Biochemist: The target is the clostridial sporulation protein YabP: MPAKEPEPKKIVKDVPHTVVMQNRERMTITGVNDVESFNEEIISVSTSVGYVIVKGTGLHINKLSLDDGELMVEGYIDGLNYTDKIDSHGKTSGFLGKMFK

The starting antibody Fv, with each chain (H: and L:) numbered sequentially, is: VH: QVQLVQSGSELKKPGASVKVSCKASGYISEYTTINWVRQAPGQGLEWMGWIYVDTGKPTYAQGFTGRFVFSLDTSVSTAYLQISSLKAEDTAVYYCARQELFNPETGKPSMGMDVWGQGTTVTVSS VL: DIQMTQSPSTLSASVGDRVTITCRASQSVRTFLAWYQQKPGKAPKLLIYKAKRLQSGVPSRFSGSGSGTEFTLTISSLQPDDFATYYCQQLSSSPLTFGQGTKLEIK

Backbone model:
């Protein structure tokens, strides 16, 4: 007897990835798949366009709604970087995390 | 493969100081904190705080803002915990542990302390 | 601070048993919870991170579940190597508090 499959929920891909920063104190990110890790200085976010790293001080997650694909971060925000676009040549020569700077 | 190797056990008198080392071998990314965790005899784990490898900036839990100092020496890939004015209640095992918030080589961040030092026993007795 | 309360504090079980350990947070930690195993005289070992993700090299008999304020660690068929103390830890906000531990003893 085949298992009854529920109708799959429609994957909402029409929410674009956006980043809105207000006064370097609040950042709203859409197109969020998940928050992978964080502390008060680094937040690692999986988005529809790759991984995003948010750096700052006193960071905390104000709102996280994976149903809406929305993340709101508060604190003092230093910056945001995308890290999934590694040129194969750059990966061979360019990536360095430093052993205890 | 990353390893954290801590310095050996210490027997100290009240009022002395101790400096515990935590030497890293292998790759440590700029997205890494070295955490310090205390375990008093017969007790559970207590998070003391971390030091951010990229900047050397320490963050302390409330009860550890005084006599406890985290530091780094990048020339020898070593994190340090210094405890001054030792008290009998400082008797514990002290662990260092890394938390890697993002690994640029794999793209797979980890949310947990996945590598631990073997622990350093500090005994403070008169 | 977020307080983490484990239950039970001590659990007696036999090899082959299914064991469940619970961890409750005083406020939501979403999915930002890890489980550790610690044997006497040894450093803790990460078992589960992000509530449900199995750490590399950890046997598949270990599993995690839950979100928000209530979490469980399950060992599906207890082995002799599994007698240890287990800790949960929240990683949602500093300080990164641990539960008080659950000691799993041989019956």

Structural biologist: Every structure and binding effect we discuss is computed rather than measured.

Biochemist: If the binder carries H:Y52M/H:P109I, does binding get stronger?

Structural biologist: Yes, it is predicted to strengthen, and this mutant becomes the best design so far. In CDR-H2, H:M52 lies against the target's E41 and I42, as the tyrosine does. In CDR-H3, H:I109 keeps proline's contact with target E36 but loses Y51. These contacts don't explain the gain, and neither mutation can take sole credit.

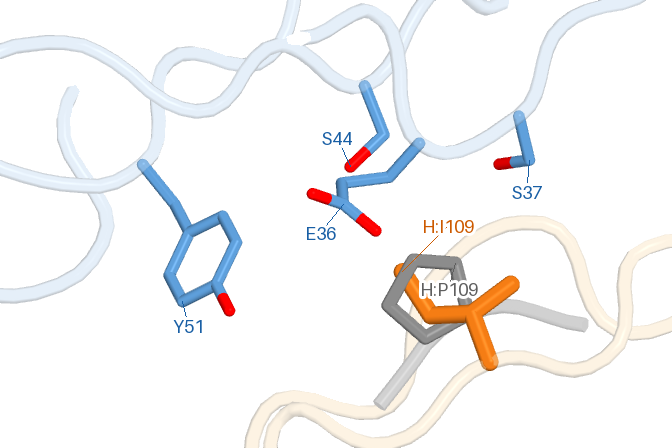
H:P109I near target E36 and Y51, with the old side chain gray, the new one orange and target residues, always written without a prefix, blue. Here and below, any dashes link polar atoms that lie close in one sampled model; only those that persist from model to model count as bonds in the text.

Biochemist: What is the expected effect of H:P104V/H:M111A?

Structural biologist: It is expected to diminish binding. Both sit in CDR-H3. H:V104 brushes T83, where proline has no steady contact. H:M111 rests on S37 and F38, whereas alanine only grazes E36 and S37, and the pose shifts. Alanine may be too short to cover that strand.

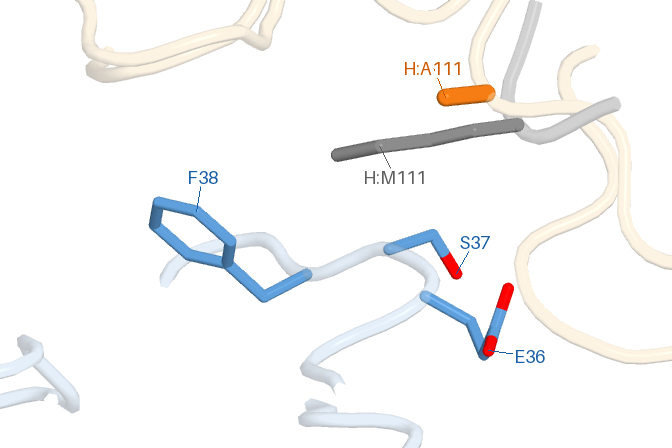
H:M111A beside target E36, S37 and F38.

Biochemist: Predict the consequence of H:M111Y/L:R30L for target engagement.

Structural biologist: Probably weaker engagement. H:Y111 keeps S37 but trades packing against F38 for a hydrogen bond to its backbone. In CDR-L1, L:L30 gives up arginine's contact with I61 and hardly reaches L64. The pose shifts, and new contacts with G94 and L96 apparently don't compensate.

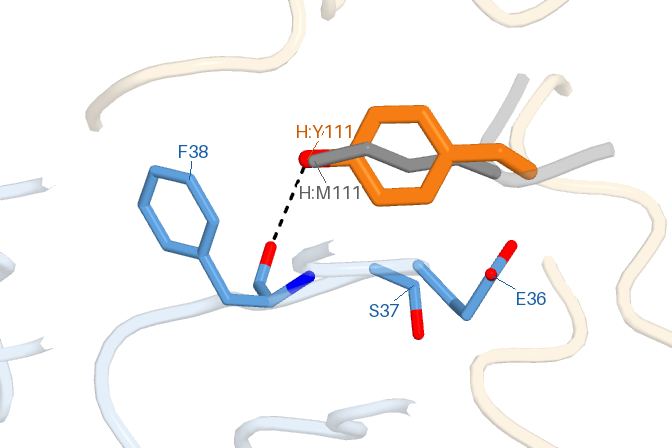
H:M111Y beside target E36, S37 and F38.

Biochemist: Would H:I28L/L:K50H strengthen binding?

Structural biologist: No, predicted binding weakens sharply, and no reliable pose emerges. H:I28 in CDR-H1 has no steady contact to lose, but L:K50 in CDR-L2 forms a salt bridge with D34 and a hydrogen bond to the V35 backbone. Removing the lysine is the likelier cause, since histidine is shorter and mostly uncharged.

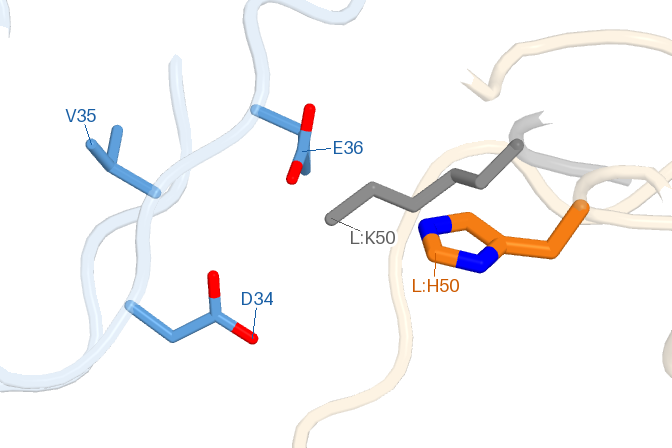
L:K50H with target D34, V35 and E36.

Biochemist: What should I expect from H:Q99R?

Structural biologist: Expect greatly diminished binding. This CDR-H3 glutamine has no steady contact, while arginine hydrogen bonds to the F38 backbone. However, the pose shifts, separating H:M111 from F38, L:R30 from I61 and L:S94 from E40. In this design, the new bond seems to cost too much packing.

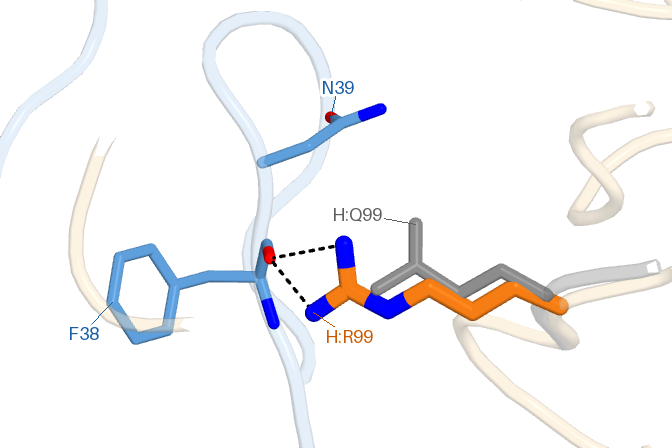
H:Q99R beside target F38 and N39.

Biochemist: What is your prediction for L:K50N?

Structural biologist: Probably far weaker engagement, with no dependable pose. This mutation isolates the lysine. Short, neutral asparagine cannot form the salt bridge with D34 and may not reach the V35 backbone, which suggests that charge and length matter here.

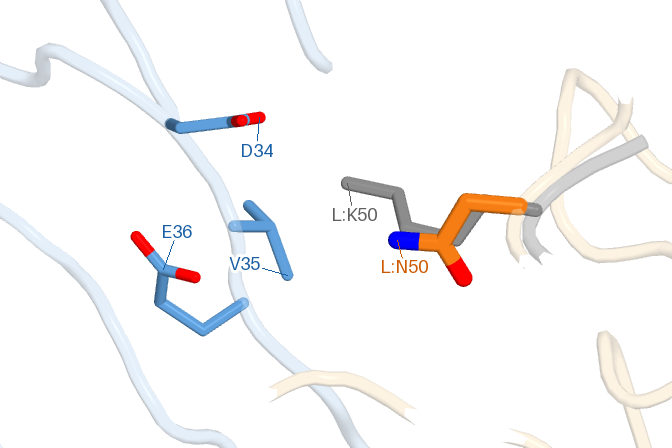
L:K50N with target D34, V35 and E36.

Biochemist: Does binding get stronger with H:E30W?

Structural biologist: No, it is predicted to stay about the same, so the mutation isn't kept. This CDR-H1 position exchanges a salt bridge with K55 for hydrophobic contact with L96 and M99, and L:S94 leaves E40. The gains and losses may cancel.

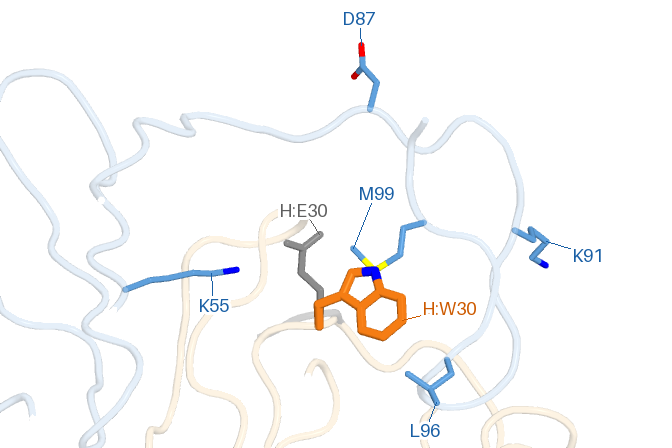
H:E30W among target K55, L96 and M99.

Biochemist: Briefly, how should H:E30G/L:K50R affect binding?

Structural biologist: It is expected to diminish it. L:R50 preserves lysine's bonds to D34 and V35, but H:G30 loses the K55 salt bridge and merely skims I42. The pose also moves. Either glycine's flexibility or arginine's bulk could be responsible.

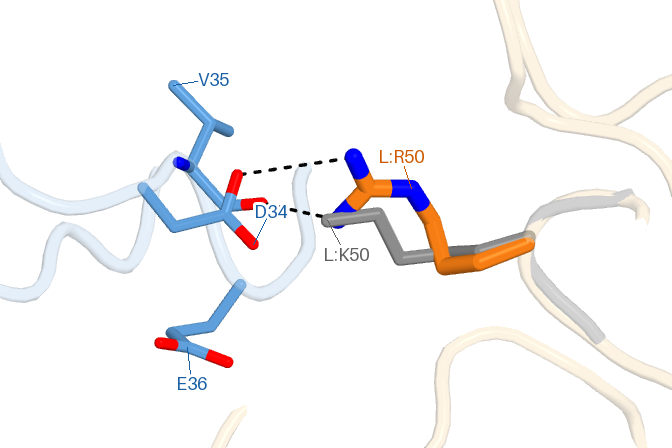
L:K50R near target D34, V35 and E36, with the old binder laid onto the new pose.

Biochemist: Predict what H:Y31M/H:L101Y does to engagement.

Structural biologist: It probably weakens it. In CDR-H1, H:M31 retains tyrosine's contacts with I42 and I53 but not K55. In CDR-H3, H:Y101 still covers S37, F38, N39 and I42, gaining a hydrogen bond to N39 while losing leucine's backbone bond to S37. L:S94 also leaves E40. The two mutations' effects can't be separated.

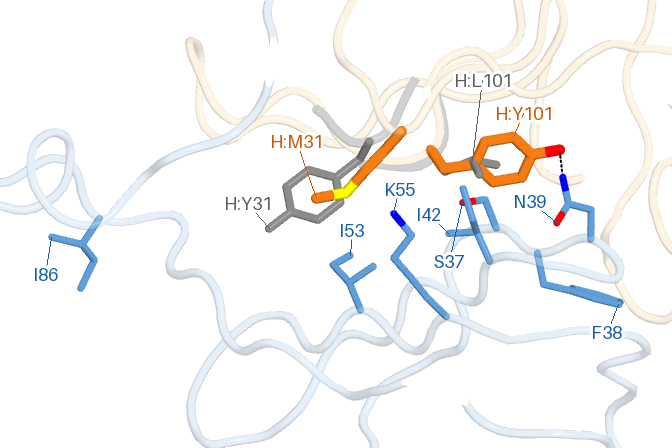
H:L101Y and H:Y31M with target S37, N39, I42, I53 and K55.

Biochemist: Would the binder hold more tightly with H:Y31R?

Structural biologist: No, modelled binding is much weaker, without a trustworthy pose. The tyrosine lies against I42, I53 and K55. A positive charge plausibly sits badly beside two hydrophobic side chains and a lysine.

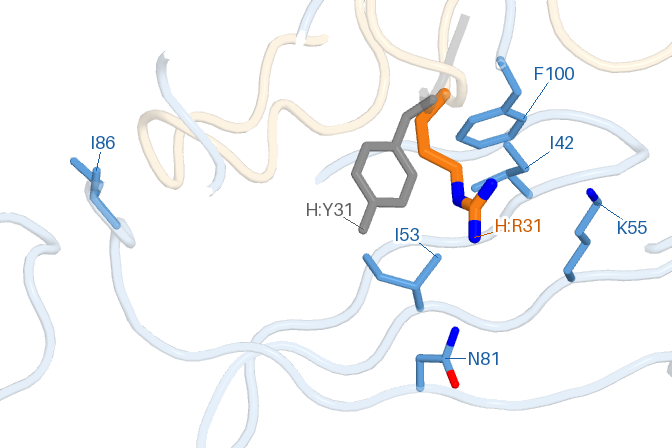
H:Y31R with target I42, I53 and K55.

Biochemist: What effect do you expect from H:I28D/L:K50H?

Structural biologist: A large drop in predicted binding, again with no settled pose. Aspartate replaces an isoleucine that lacks steady contacts, while histidine replaces the partner of D34 and V35. Every mutant lacking the positive charge of L:K50 fares this way, though H:I28D may contribute.

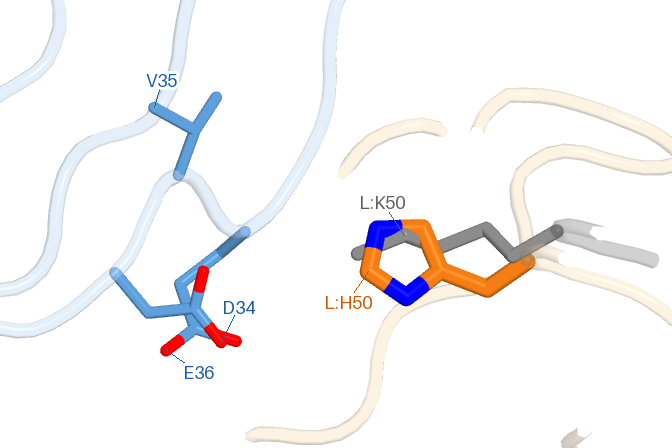
L:K50H beside target D34, V35 and E36.

Biochemist: And the consequence of H:T33V/H:I109P for engagement?

Structural biologist: Probably stronger engagement, making this the best design so far. H:V33 in CDR-H1 just grazes N39, like threonine, and the restored H:P109 keeps contact with E36. Elsewhere, H:Y27 gains T92 and H:I28 forms a backbone hydrogen bond with G97, while H:L101 loses its S37 bond and the light chain loses contacts at I61 and E40. The loops may settle differently, but the contacts offer no clear explanation.

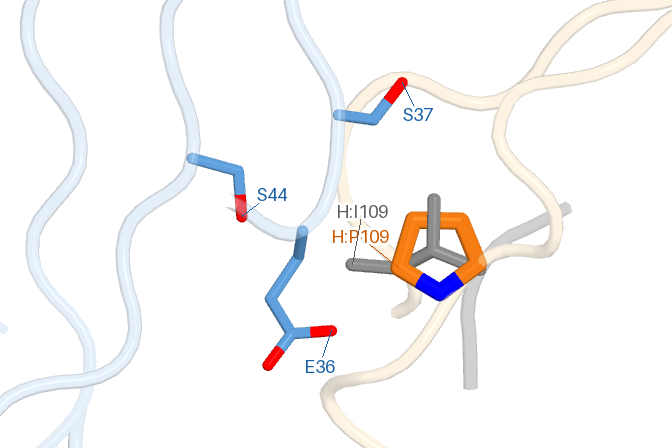
H:I109P near target E36, S37 and S44.

Biochemist: If that design carries H:P109K, does binding strengthen?

Structural biologist: No, it is predicted to weaken instead. Proline packs against E36, whereas lysine scarcely meets it despite their opposite charges. The new T92 and G97 contacts disappear, although H:Y31 regains I53 and H:L101 its S37 bond. A nearby acid doesn't guarantee a salt bridge.

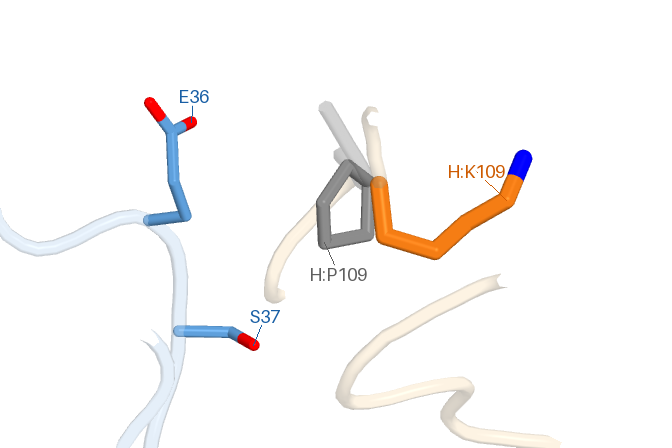
H:P109K beside target E36 and S37.

Biochemist: What is the expected effect of H:Q99R on the best design so far?

Structural biologist: Here it is expected to enhance binding, and it is carried forward. Glutamine only brushes F38, while arginine again hydrogen bonds to its backbone. This time the pose holds: H:K57 gains packing with E41, H:P109 with S37, and L:K50 bonds to the E36 backbone. The T92 contact, G97 bond and H:E30 salt bridge are lost. The two backgrounds differ only by H:T33V/H:I109P, which may let the long side chain fit.

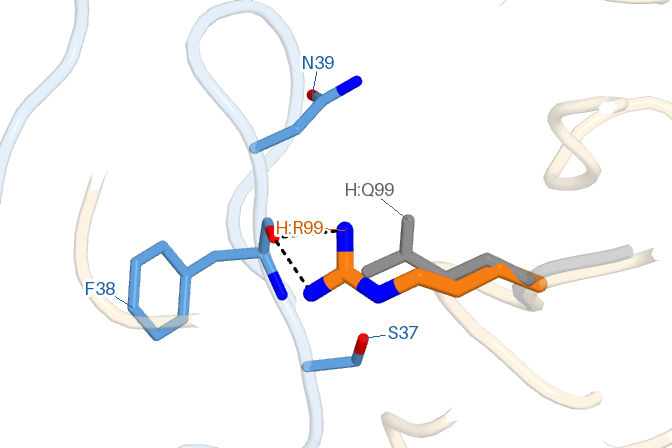
H:Q99R with target S37, F38 and N39.

Biochemist: Predict how H:E30I/H:M111N changes engagement.

Structural biologist: It probably gets weaker. H:E30 now touches the target only lightly, as does isoleucine. H:N111 hydrogen bonds to S37 but loses methionine's contact with F38, and light-chain contacts rearrange. As with alanine and tyrosine, lost F38 packing is a plausible cause, though the second mutation leaves doubt.

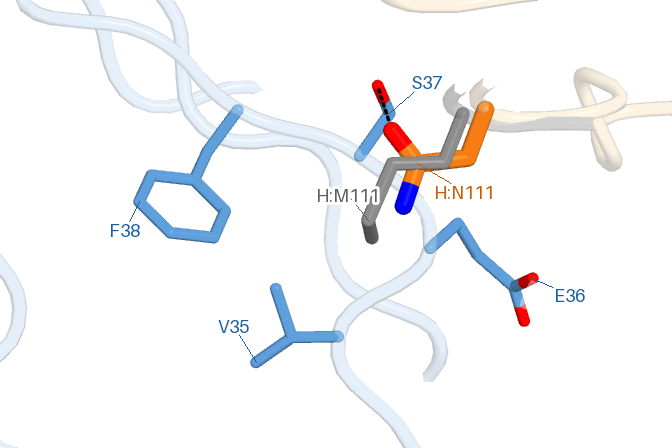
H:M111N near target E36, S37 and F38.

Biochemist: Would H:M111Q alone give stronger binding?

Structural biologist: No, computed binding falls steeply. Glutamine lies against E36 and S37 instead of S37 and F38. The backbone bonds from H:E100 to S37 and H:L101 to S44 vanish, though other contacts form. Since glutamine is about methionine's size, this suggests that the position needs hydrophobic character.

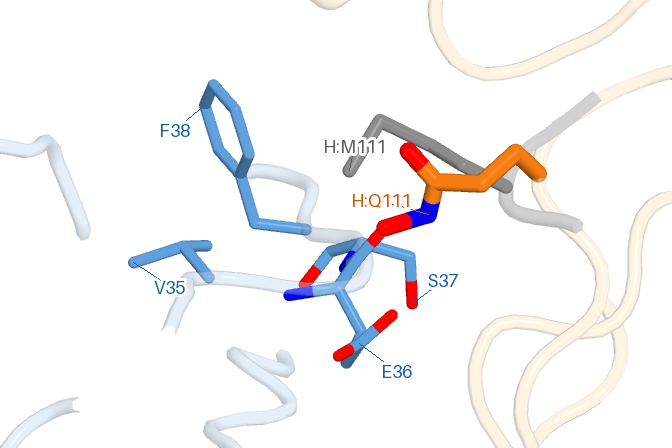
H:M111Q near target E36, S37 and F38.

Biochemist: What is H:I28F/H:K108F expected to do?

Structural biologist: It is expected to diminish binding greatly. H:F28 gains only glancing contact with G97 and M99, where isoleucine has nothing steady. In CDR-H3, H:K108 forms a salt bridge with E36, but phenylalanine finds no lasting partner. Neighbouring contacts with S37 and S44 go too, despite new salt bridges at K55. The lost charge pair may be the main cost, but it isn't isolated.

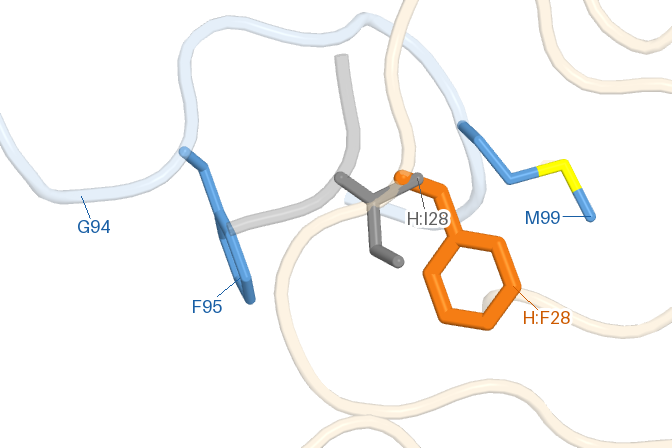
H:I28F near target G94, F95 and M99.

Biochemist: Which design is best overall?

Structural biologist: The one carrying H:T33V/H:Y52M/H:Q99R, with the original H:P109 restored. It is predicted to bind far better than the start, with a confidently modelled interface: VH: QVQLVQSGSELKKPGASVKVSCKASGYISEYTVINWVRQAPGQGLEWMGWIMVDTGKPTYAQGFTGRFVFSLDTSVSTAYLQISSLKAEDTAVYYCARRELFNPETGKPSMGMDVWGQGTTVTVSS VL: DIQMTQSPSTLSASVGDRVTITCRASQSVRTFLAWYQQKPGKAPKLLIYKAKRLQSGVPSRFSGSGSGTEFTLTISSLQPDDFATYYCQQLSSSPLTFGQGTKLEIK

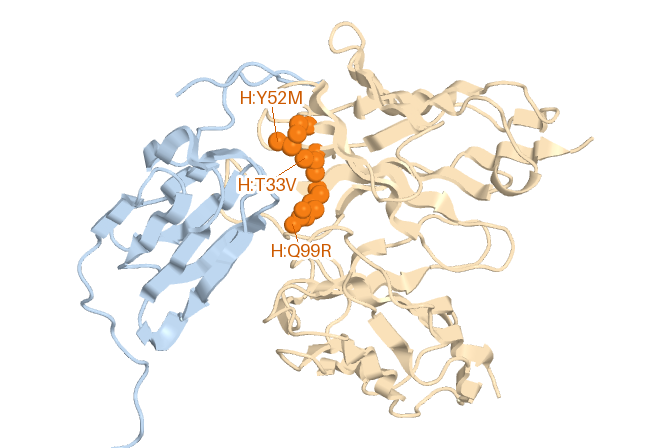
The final complex, with the target pale blue, the binder pale orange and side chains that differ from the start as orange spheres.

Biochemist: So what does this target want from a binder?

Structural biologist: The predictions favor a binder that covers the stretch from D34 to S44. Its acidic residues suit long, positive side chains: above all L:K50 at D34 and E36, along with H:K108 at E36 and H:K57 at E41. Hydrophobic side chains supply the packing, with H:M111, H:L101 and L:F32 around F38, H:M52 at I42, and H:F102 against Y51 and I53. H:R99 adds a bond to the F38 backbone, but is favored only in the background with H:V33 and H:P109.

The predictions disfavor removing the charge of L:K50, replacing H:M111 with something small or polar, and putting arginine in place of H:Y31. They also caution against gaining a hydrogen bond at the price of existing packing around F38.